Interviewer: A methionine, the first of a pair near the C terminus, lies among the strands and loops of this site on a DUF493 domain-containing protein from Flavobacteriales. The binder is a nanobody.

The target sequence is: MADIVETNHNNPEEFYKSLKEKLESQHNFPEEYLFKFIVPGDSEKITEILRVFDGLKYTLSNRESSKGKYTSVSLQCFVMDADQVIDIYQKVAKIENVMML

The starting nanobody is: QVQLQESGGGLVQAGGSLRLSCTTSGRTSSILATSWFRQAPGEEREFVGAISALAGDQYYADSVKGRFTISRDNAKNTFYLQMNSLKTEDTAVYYCAAAVNKPTLDDPEDYDYWGQGTQVTVSS

Co-folded model of the target and the binder:
Amino acid sequence: MADIVETNHNNPEEFYKSLKEKLESQHNFPEEYLFKFIVPGDSEKITEILRVFDGLKYTLSNRESSKGKYTSVSLQCFVMDADQVIDIYQKVAKIENVMML
Amino acid sequence: QVQLQESGGGLVQAGGSLRLSCTTSGRTSSILATSWFRQAPGEEREFVGAISALAGDQYYADSVKGRFTISRDNAKNTFYLQMNSLKTEDTAVYYCAAAVNKPTLDDPEDYDYWGQGTQVTVSS
């Protein structure tokens, strides 16, 4: 049994299209957007996530779980539109064992 | 503002299966992640698994990987824990929980809302 379940029943394009519509209805871009991720406790996944944000200004905070098995990663980042948010999610989705919140 | 209620617990023989349900109500749109925890007598509450609201990504404790599966039905505001190949050491009160702010997966302190618990007893 895989630990990661696909979020779209048919393909990821339908998931991101639906997400874009939700973002556009709930936000007034450009604005500060809070990206939240959960990763295994090793630091390699955080580094991989940060590379997705290369060239962007962001505020990073992270916190390890009490047993150190997982880390919560938050990046507050000014984004220009829903497409930028989707692009970031799509890039992070390619990183194994990252939970996108 | 979020209420959770577990159901589906009971007595089952080792090797058997059981499905728990967690029905959510209230301001469910604020939920970032839901999880299952369990607690055996005299032990700390143990993380079982979690599912994210955004993408449905799942994480499981090593002790249950391959045997337990979390799923959700958003139309019913319900999350499930399918437990297969049950062992006597799976005996515990099972809790569902929801995080709306700052989840880490396995810290009970990061979950803002909790159900009342449902007993699962696995007999040999």
């Amino acid at each position: 049994m895989a630990d990661i379940v696909e979020t779209n029943h048919n393909n990821p394009e339908e998931f991101y299209k639906s997400l874009k519509e939700k973002l556009e209805s709930q936000h007034n871009f450009p604005e500060e957007y809070l990206f939240k991720f959960i990763v295994p406790g090793d630091s390699e996944k955080i580094t991989e996530i940060l590379r997705v944000f290369d060239g962007l200004k962001y505020t990073l905070s992270n916190r390890e779980s009490s047993k150190g098995k997982y880390t919560s990663v938050s990046l507050q980042c000014f984004v220009m539109d829903a497409d930028q948010v989707i692009d970031i999610y799509q890039k992070v989705a390619k990183i194994e064992n990252v939970m996108m919140l | 503002q979020v209420q959770l209620q577990e159901s589906g617990g009971g007595l089952v023989q080792a090797g058997g299966s059981l499905r728990l349900s967690c029905t959510t109500s209230g301001r469910t749109s604020s939920i970032l992640a839901t999880s299952w925890f369990r607690q055996a007598p005299g032990e700390e509450r143990e993380f079982v698994g979690a599912i994210s609201a955004l993408a449905g990504d799942q994480y499981y404790a090593d002790s249950v990987k391959g045997r337990f599966t979390i799923s959700r039905d958003n139309a019913k505001n319900t999350f499930y824990l399918q437990m297969n190949s049950l062992k006597t050491e799976d005996t515990a009160v099972y809790y569902c929980a929801a995080a709306v702010n700052k989840p880490t997966l396995d810290d009970p302190e990061d979950y803002d809302y909790w159900g009342q618990g449902t007993q699962v007893t696995v007999s040999s």

How do they meet?

Designer: That methionine is the target's Met99, and the nanobody's CDR2 and CDR3 loops both lie against it. Numbering runs sequentially along each chain, with no antibody scheme. All the structures and outcomes here are computed rather than measured.

Interviewer: What does G56R do in CDR2?

Designer: Predicted affinity falls. The binder's Gly56 only grazes the target's Val5 and Thr7, and the arginine variant cannot be placed reliably. Space may be tight, but there are no dependable contacts to explain the loss.

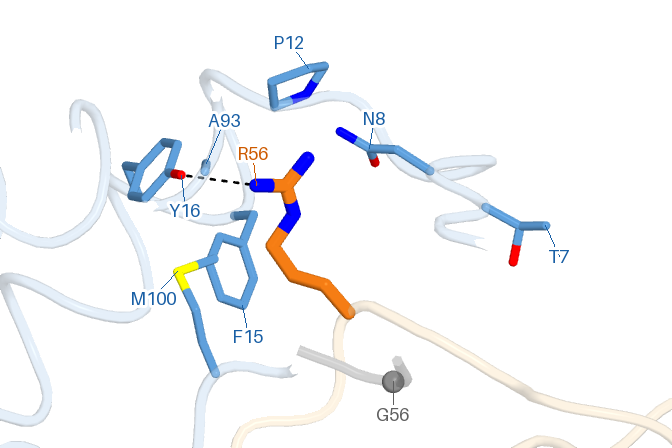
G56R, with the old residue in gray, the new side chain in orange and target residues, including Thr7, Phe15 and Met100, in blue. In every panel, a dashed line is a polar contact in that particular model; only those that persist from model to model count as bonds in the text.

Interviewer: And D57K, next door?

Designer: It brings a large fall in predicted affinity. The binder's Asp57 rests on the target's Met99 and hydrogen bonds to the backbone of Met100. A long, positive lysine probably cannot do the same, though its modelled arrangement is too uncertain to tell.

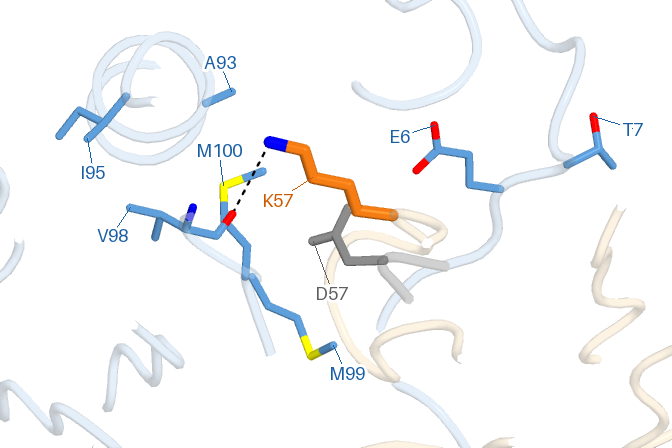
D57K beside the target's Val98, Met99 and Met100.

Interviewer: What about A33V in CDR1?

Designer: Predicted affinity rises sharply. The binder's Ala33 hardly reaches the target's terminal Leu101, whereas valine packs against it, apparently filling a hydrophobic gap. Elsewhere, the binder's framework Phe47 meets the target's Tyr70, and the binder's Tyr59 settles against the target's Ile38 and hydrogen bonds to its backbone. A33V is carried forward in the best design so far.

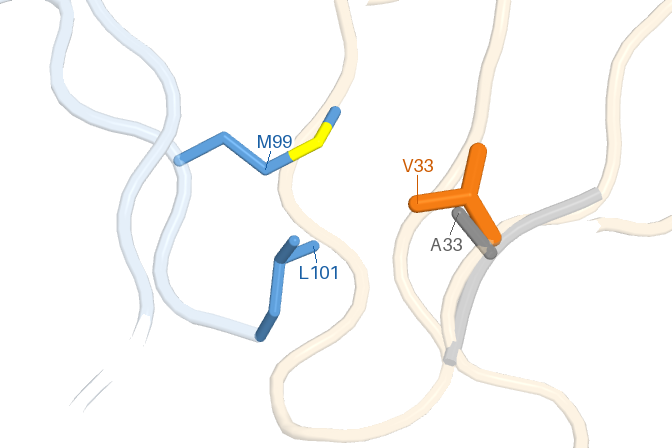
A33V with the target's Met99 and Leu101.

Interviewer: On that background, how does T104N fare in CDR3?

Designer: Predicted affinity drops. The binder's Thr104 lies along the target's Arg63, Glu64 and Ser65, where a strand runs into a loop. Asparagine keeps Arg63 and hydrogen bonds to the target's Ser72, but leaves Glu64 and Ser65. The binder's Asp107 also gains a salt bridge to Arg63, so threonine's fit seems to be worth more than the new polar contacts.

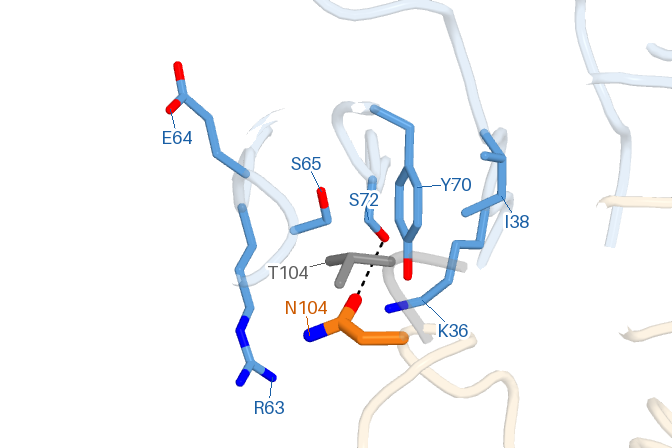
T104N among the target's Arg63, Glu64, Ser65 and Ser72.

Interviewer: What happens with A50L in CDR2?

Designer: There is a steep fall in predicted affinity. The binder's Ala50 just brushes the target's Met99. Leucine packs against it, but the nanobody shifts. Despite new contacts elsewhere, the binder's Phe47 leaves the target's Tyr70, and its Tyr59 loses the bond to the target's Ile38 backbone. The extra bulk probably pushes the surfaces out of alignment.

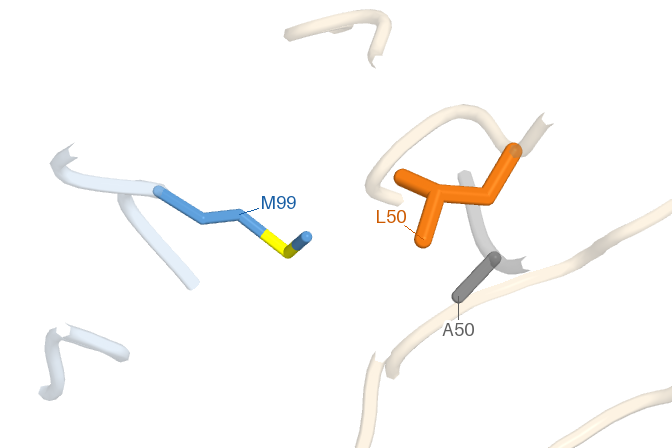
A50L next to the target's Met99.

Interviewer: And T104Y, an aromatic substitution in CDR3?

Designer: Predicted affinity falls a long way. Tyrosine hydrogen bonds to the target's Arg63 and leans on both Arg63 and Ser72. Like asparagine, it gives up threonine's contacts with the target's Glu64 and Ser65, and the backbone of the binder's Lys102 also loses its bond to Arg63. A compact, branched side chain seems to suit this spot better.

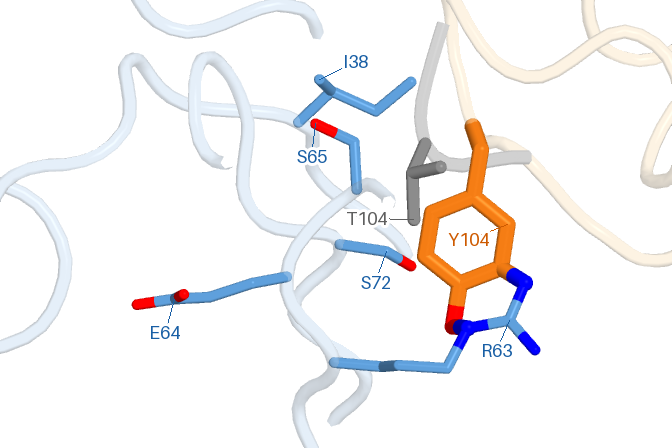
T104Y with the target's Arg63, Glu64, Ser65 and Ser72.

Interviewer: D106E keeps the charge at another CDR3 position. What follows?

Designer: A large drop in predicted affinity. The binder's Asp106 hydrogen bonds to the target's Ser65 and rests against Tyr70. Glutamate, one carbon longer, instead forms a salt bridge with the target's Lys69 and a hydrogen bond with Tyr70. The binder also loses Phe47's packing on Tyr70 and Tyr59's bond to the target's Ile38. Charge alone is apparently not enough here.

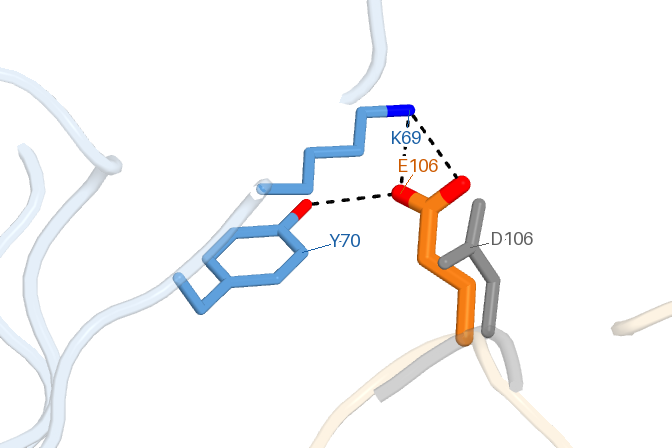
D106E near the target's Lys69 and Tyr70, with the old binder laid onto the new pose.

Interviewer: Back in CDR2, what does D57S do?

Designer: Predicted affinity falls heavily. Serine still touches the target's Met99, but hydrogen bonds to Glu6 in place of the Met100 backbone. Its binder neighbours gain bonds to the target's Val5 and Thr7. Serine is probably too short to reach Met100, and holding the N-terminal stretch seems a poor substitute.

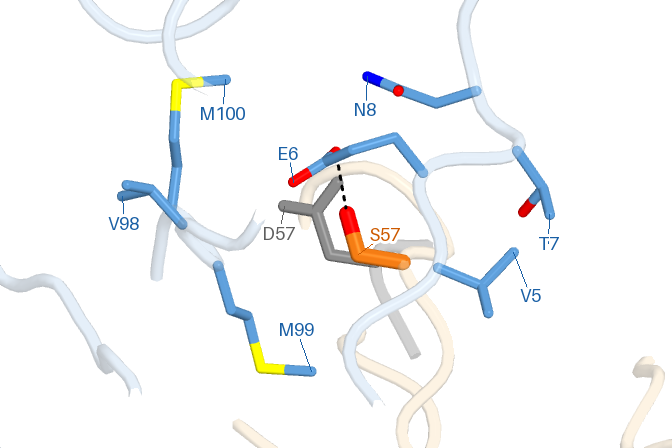
D57S with the target's Val5, Glu6, Thr7, Met99 and Met100.

Interviewer: How about L32I in CDR1?

Designer: This substitution lowers predicted affinity. The binder's Leu32 packs against the target's Lys36, whose long side chain offers a hydrocarbon surface. Isoleucine only skims Lys36 and nearby Leu101. Branching closer to the backbone likely costs it the necessary reach.

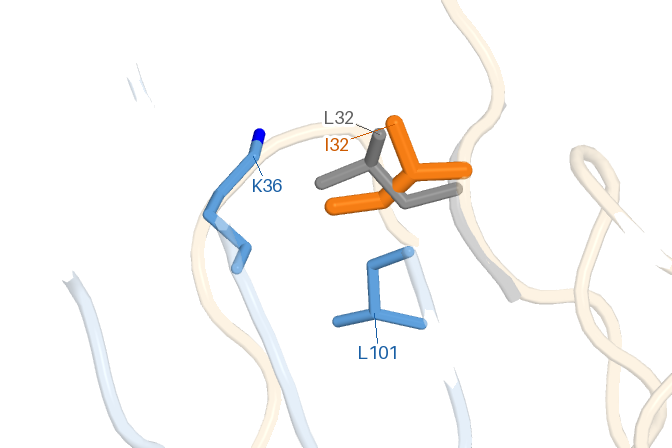
L32I beside the target's Lys36 and Leu101.

Interviewer: And K102L in CDR3?

Designer: Predicted affinity rises. The binder's Lys102 contributes a hydrogen bond from its backbone to the target's Arg63. Leucine keeps that bond and nestles among the target's Lys36, Ile38, Ser72 and Leu101, while the binder's Pro103 moves from Leu101 to Ile38. A nonpolar side chain plausibly covers this strand surface better and avoids a positive charge near Lys36. K102L joins A33V in the best design so far.

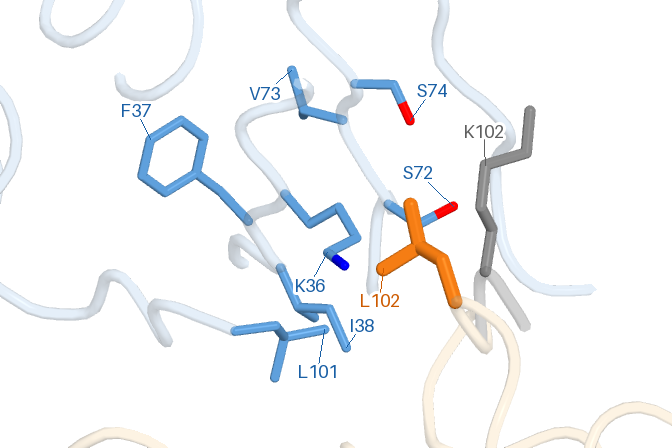
K102L among the target's Lys36, Ile38, Ser72 and Leu101.

Interviewer: With both in place, what does Q58K do in CDR2?

Designer: Predicted affinity is about the same. The binder's Gln58 lies against the target's Val5, while lysine leaves it and makes only glancing contact with Met99. That suggests the Val5 contact contributes little.

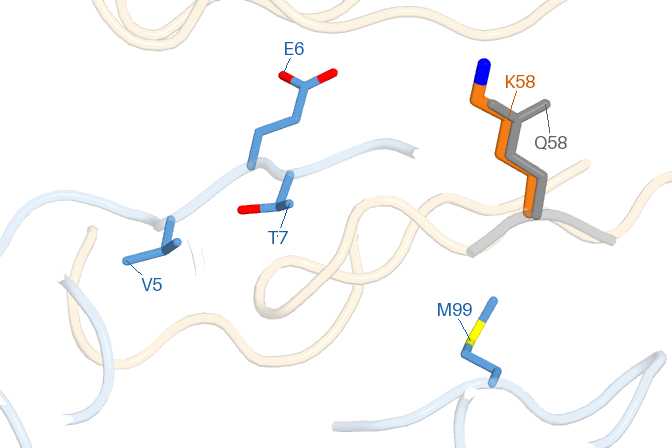
Q58K near the target's Val5 and Met99.

Interviewer: What about D110E in CDR3?

Designer: Predicted affinity holds roughly steady. Either acid forms a salt bridge with the target's Arg63, whose flexibility may absorb the extra length. The binder's Val33 loses its packing on the target's Leu101 at no clear cost, so that contact may not be valine's whole contribution. Asp110 stays in the binder.

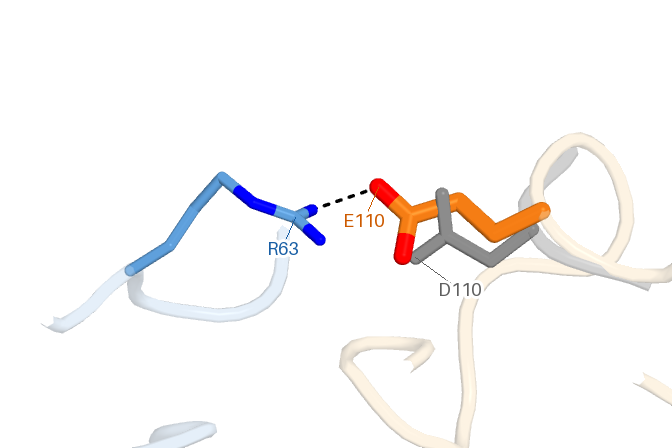
D110E with the target's Arg63.

Interviewer: And L105G, in the same loop?

Designer: Predicted affinity goes down. The binder's Leu105 spans the target's Ile38, Tyr70 and Met99, a hydrophobic patch that glycine scarcely reaches. The binder's Phe47 also parts from Tyr70, and its Tyr59 loses both the Ile38 bond and contact with the target's Pro40. Leucine seems to support these aromatic residues as well as cover the patch.

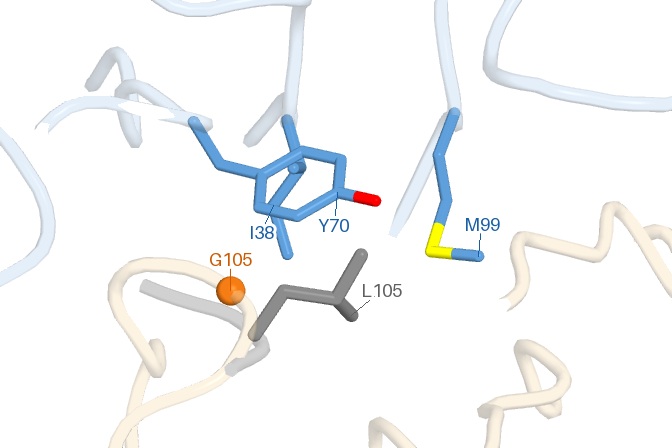
L105G facing the target's Ile38, Tyr70 and Met99.

Interviewer: How does the D106Q trial turn out?

Designer: Predicted affinity falls sharply. Glutamine stays against the target's Tyr70 but lacks aspartate's bond to Ser65. The binder's Phe47 and Leu102 come away from the target's Tyr70 and Ile38, respectively. Since glutamate also loses Ser65, aspartate's shorter length is likely important.

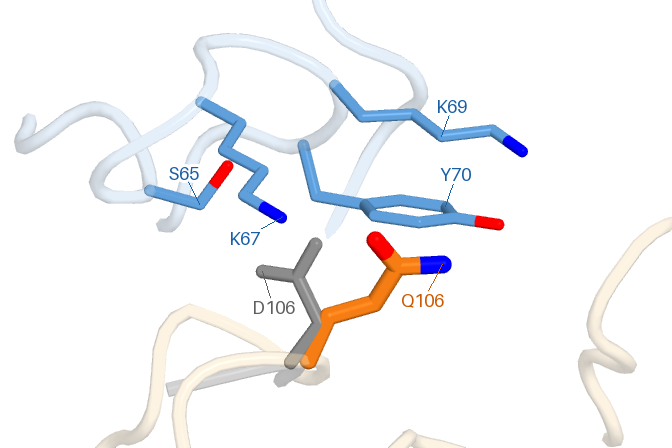
D106Q with the target's Ser65, Lys67, Lys69 and Tyr70.

Interviewer: What does D57N do in CDR2?

Designer: It leaves predicted affinity essentially unchanged. Like aspartate, asparagine rests on the target's Met99 and bonds to the Met100 backbone. Taken with lysine and serine, this suggests that size and hydrogen bonding matter more than negative charge. The best design so far keeps Asp57.

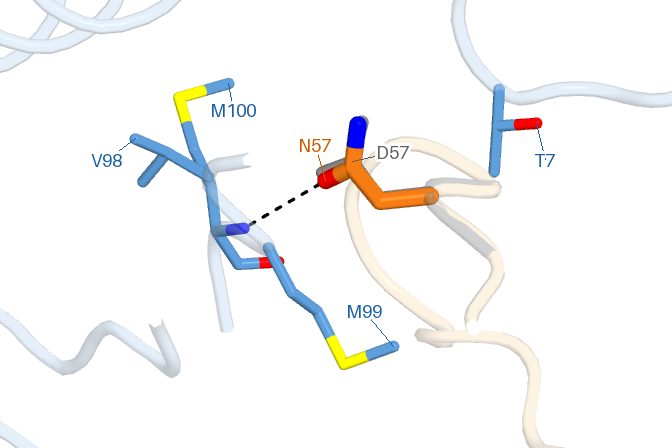
D57N beside the target's Val98, Met99 and Met100.

Interviewer: And A50E, also in CDR2?

Designer: Predicted affinity drops steeply. Glutamate presses on the target's Met99, which alanine only brushes, while the binder's Phe47 and Tyr59 lose hold of the target's Tyr70 and Ile38. A charge beside methionine may be unfavorable, but leucine causes similar losses, so bulk is the likelier common cause.

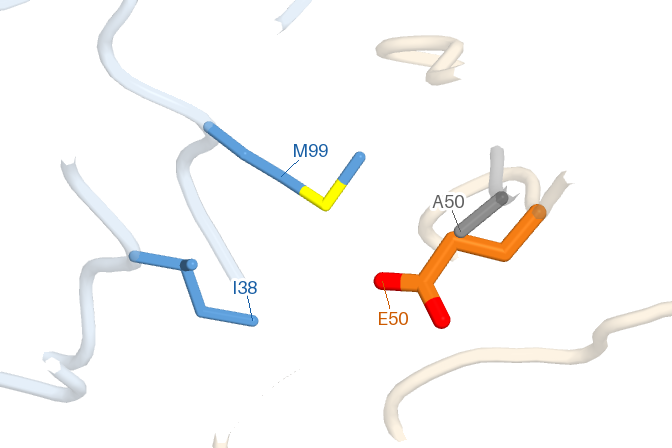
A50E near the target's Ile38 and Met99.

Interviewer: Which design ranks highest overall?

Designer: The one carrying A33V and K102L, with a confidently modelled interface and predicted affinity far above the start.

Its sequence is: QVQLQESGGGLVQAGGSLRLSCTTSGRTSSILVTSWFRQAPGEEREFVGAISALAGDQYYADSVKGRFTISRDNAKNTFYLQMNSLKTEDTAVYYCAAAVNLPTLDDPEDYDYWGQGTQVTVSS

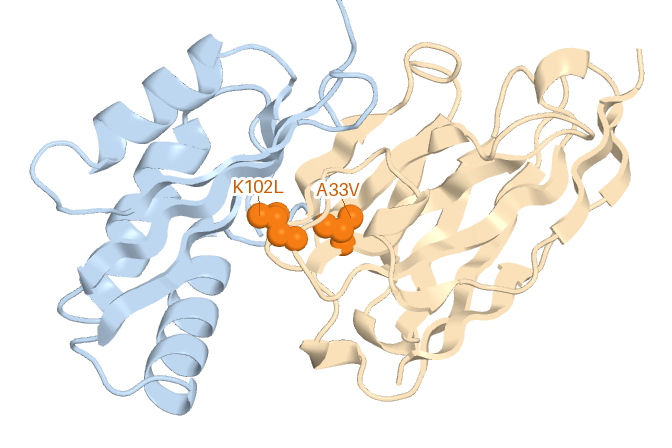
The whole final complex, with the target pale blue, the binder pale orange and the A33V and K102L side chains as orange spheres.

Interviewer: So what does this target want from a binder?

Designer: The predictions favor well-fitted hydrophobic side chains: the binder's Leu105 over the target's Ile38, Tyr70 and Met99, its Leu102 on the neighbouring strands, its Val33 by the target's Leu101, and its Leu32 along the target's Lys36. They also favor keeping the binder's Phe47 on Tyr70 and its Tyr59 bonded to Ile38, contacts whose loss repeatedly accompanies lower predicted affinity.

Around that core, they favor compact polar residues in the binder: aspartate or asparagine at 57 for the target's Met100 backbone, and threonine at 104 and aspartate at 106 for the region around the target's Ser65. Binder position 110 accepts either acid, and 58 takes glutamine or lysine. The changes to avoid, by these predictions, are enlarging the binder's Ala50 or Thr104, putting arginine at 56, using serine or lysine at 57, switching to isoleucine at 32, lengthening Asp106 and removing the side chain of Leu105.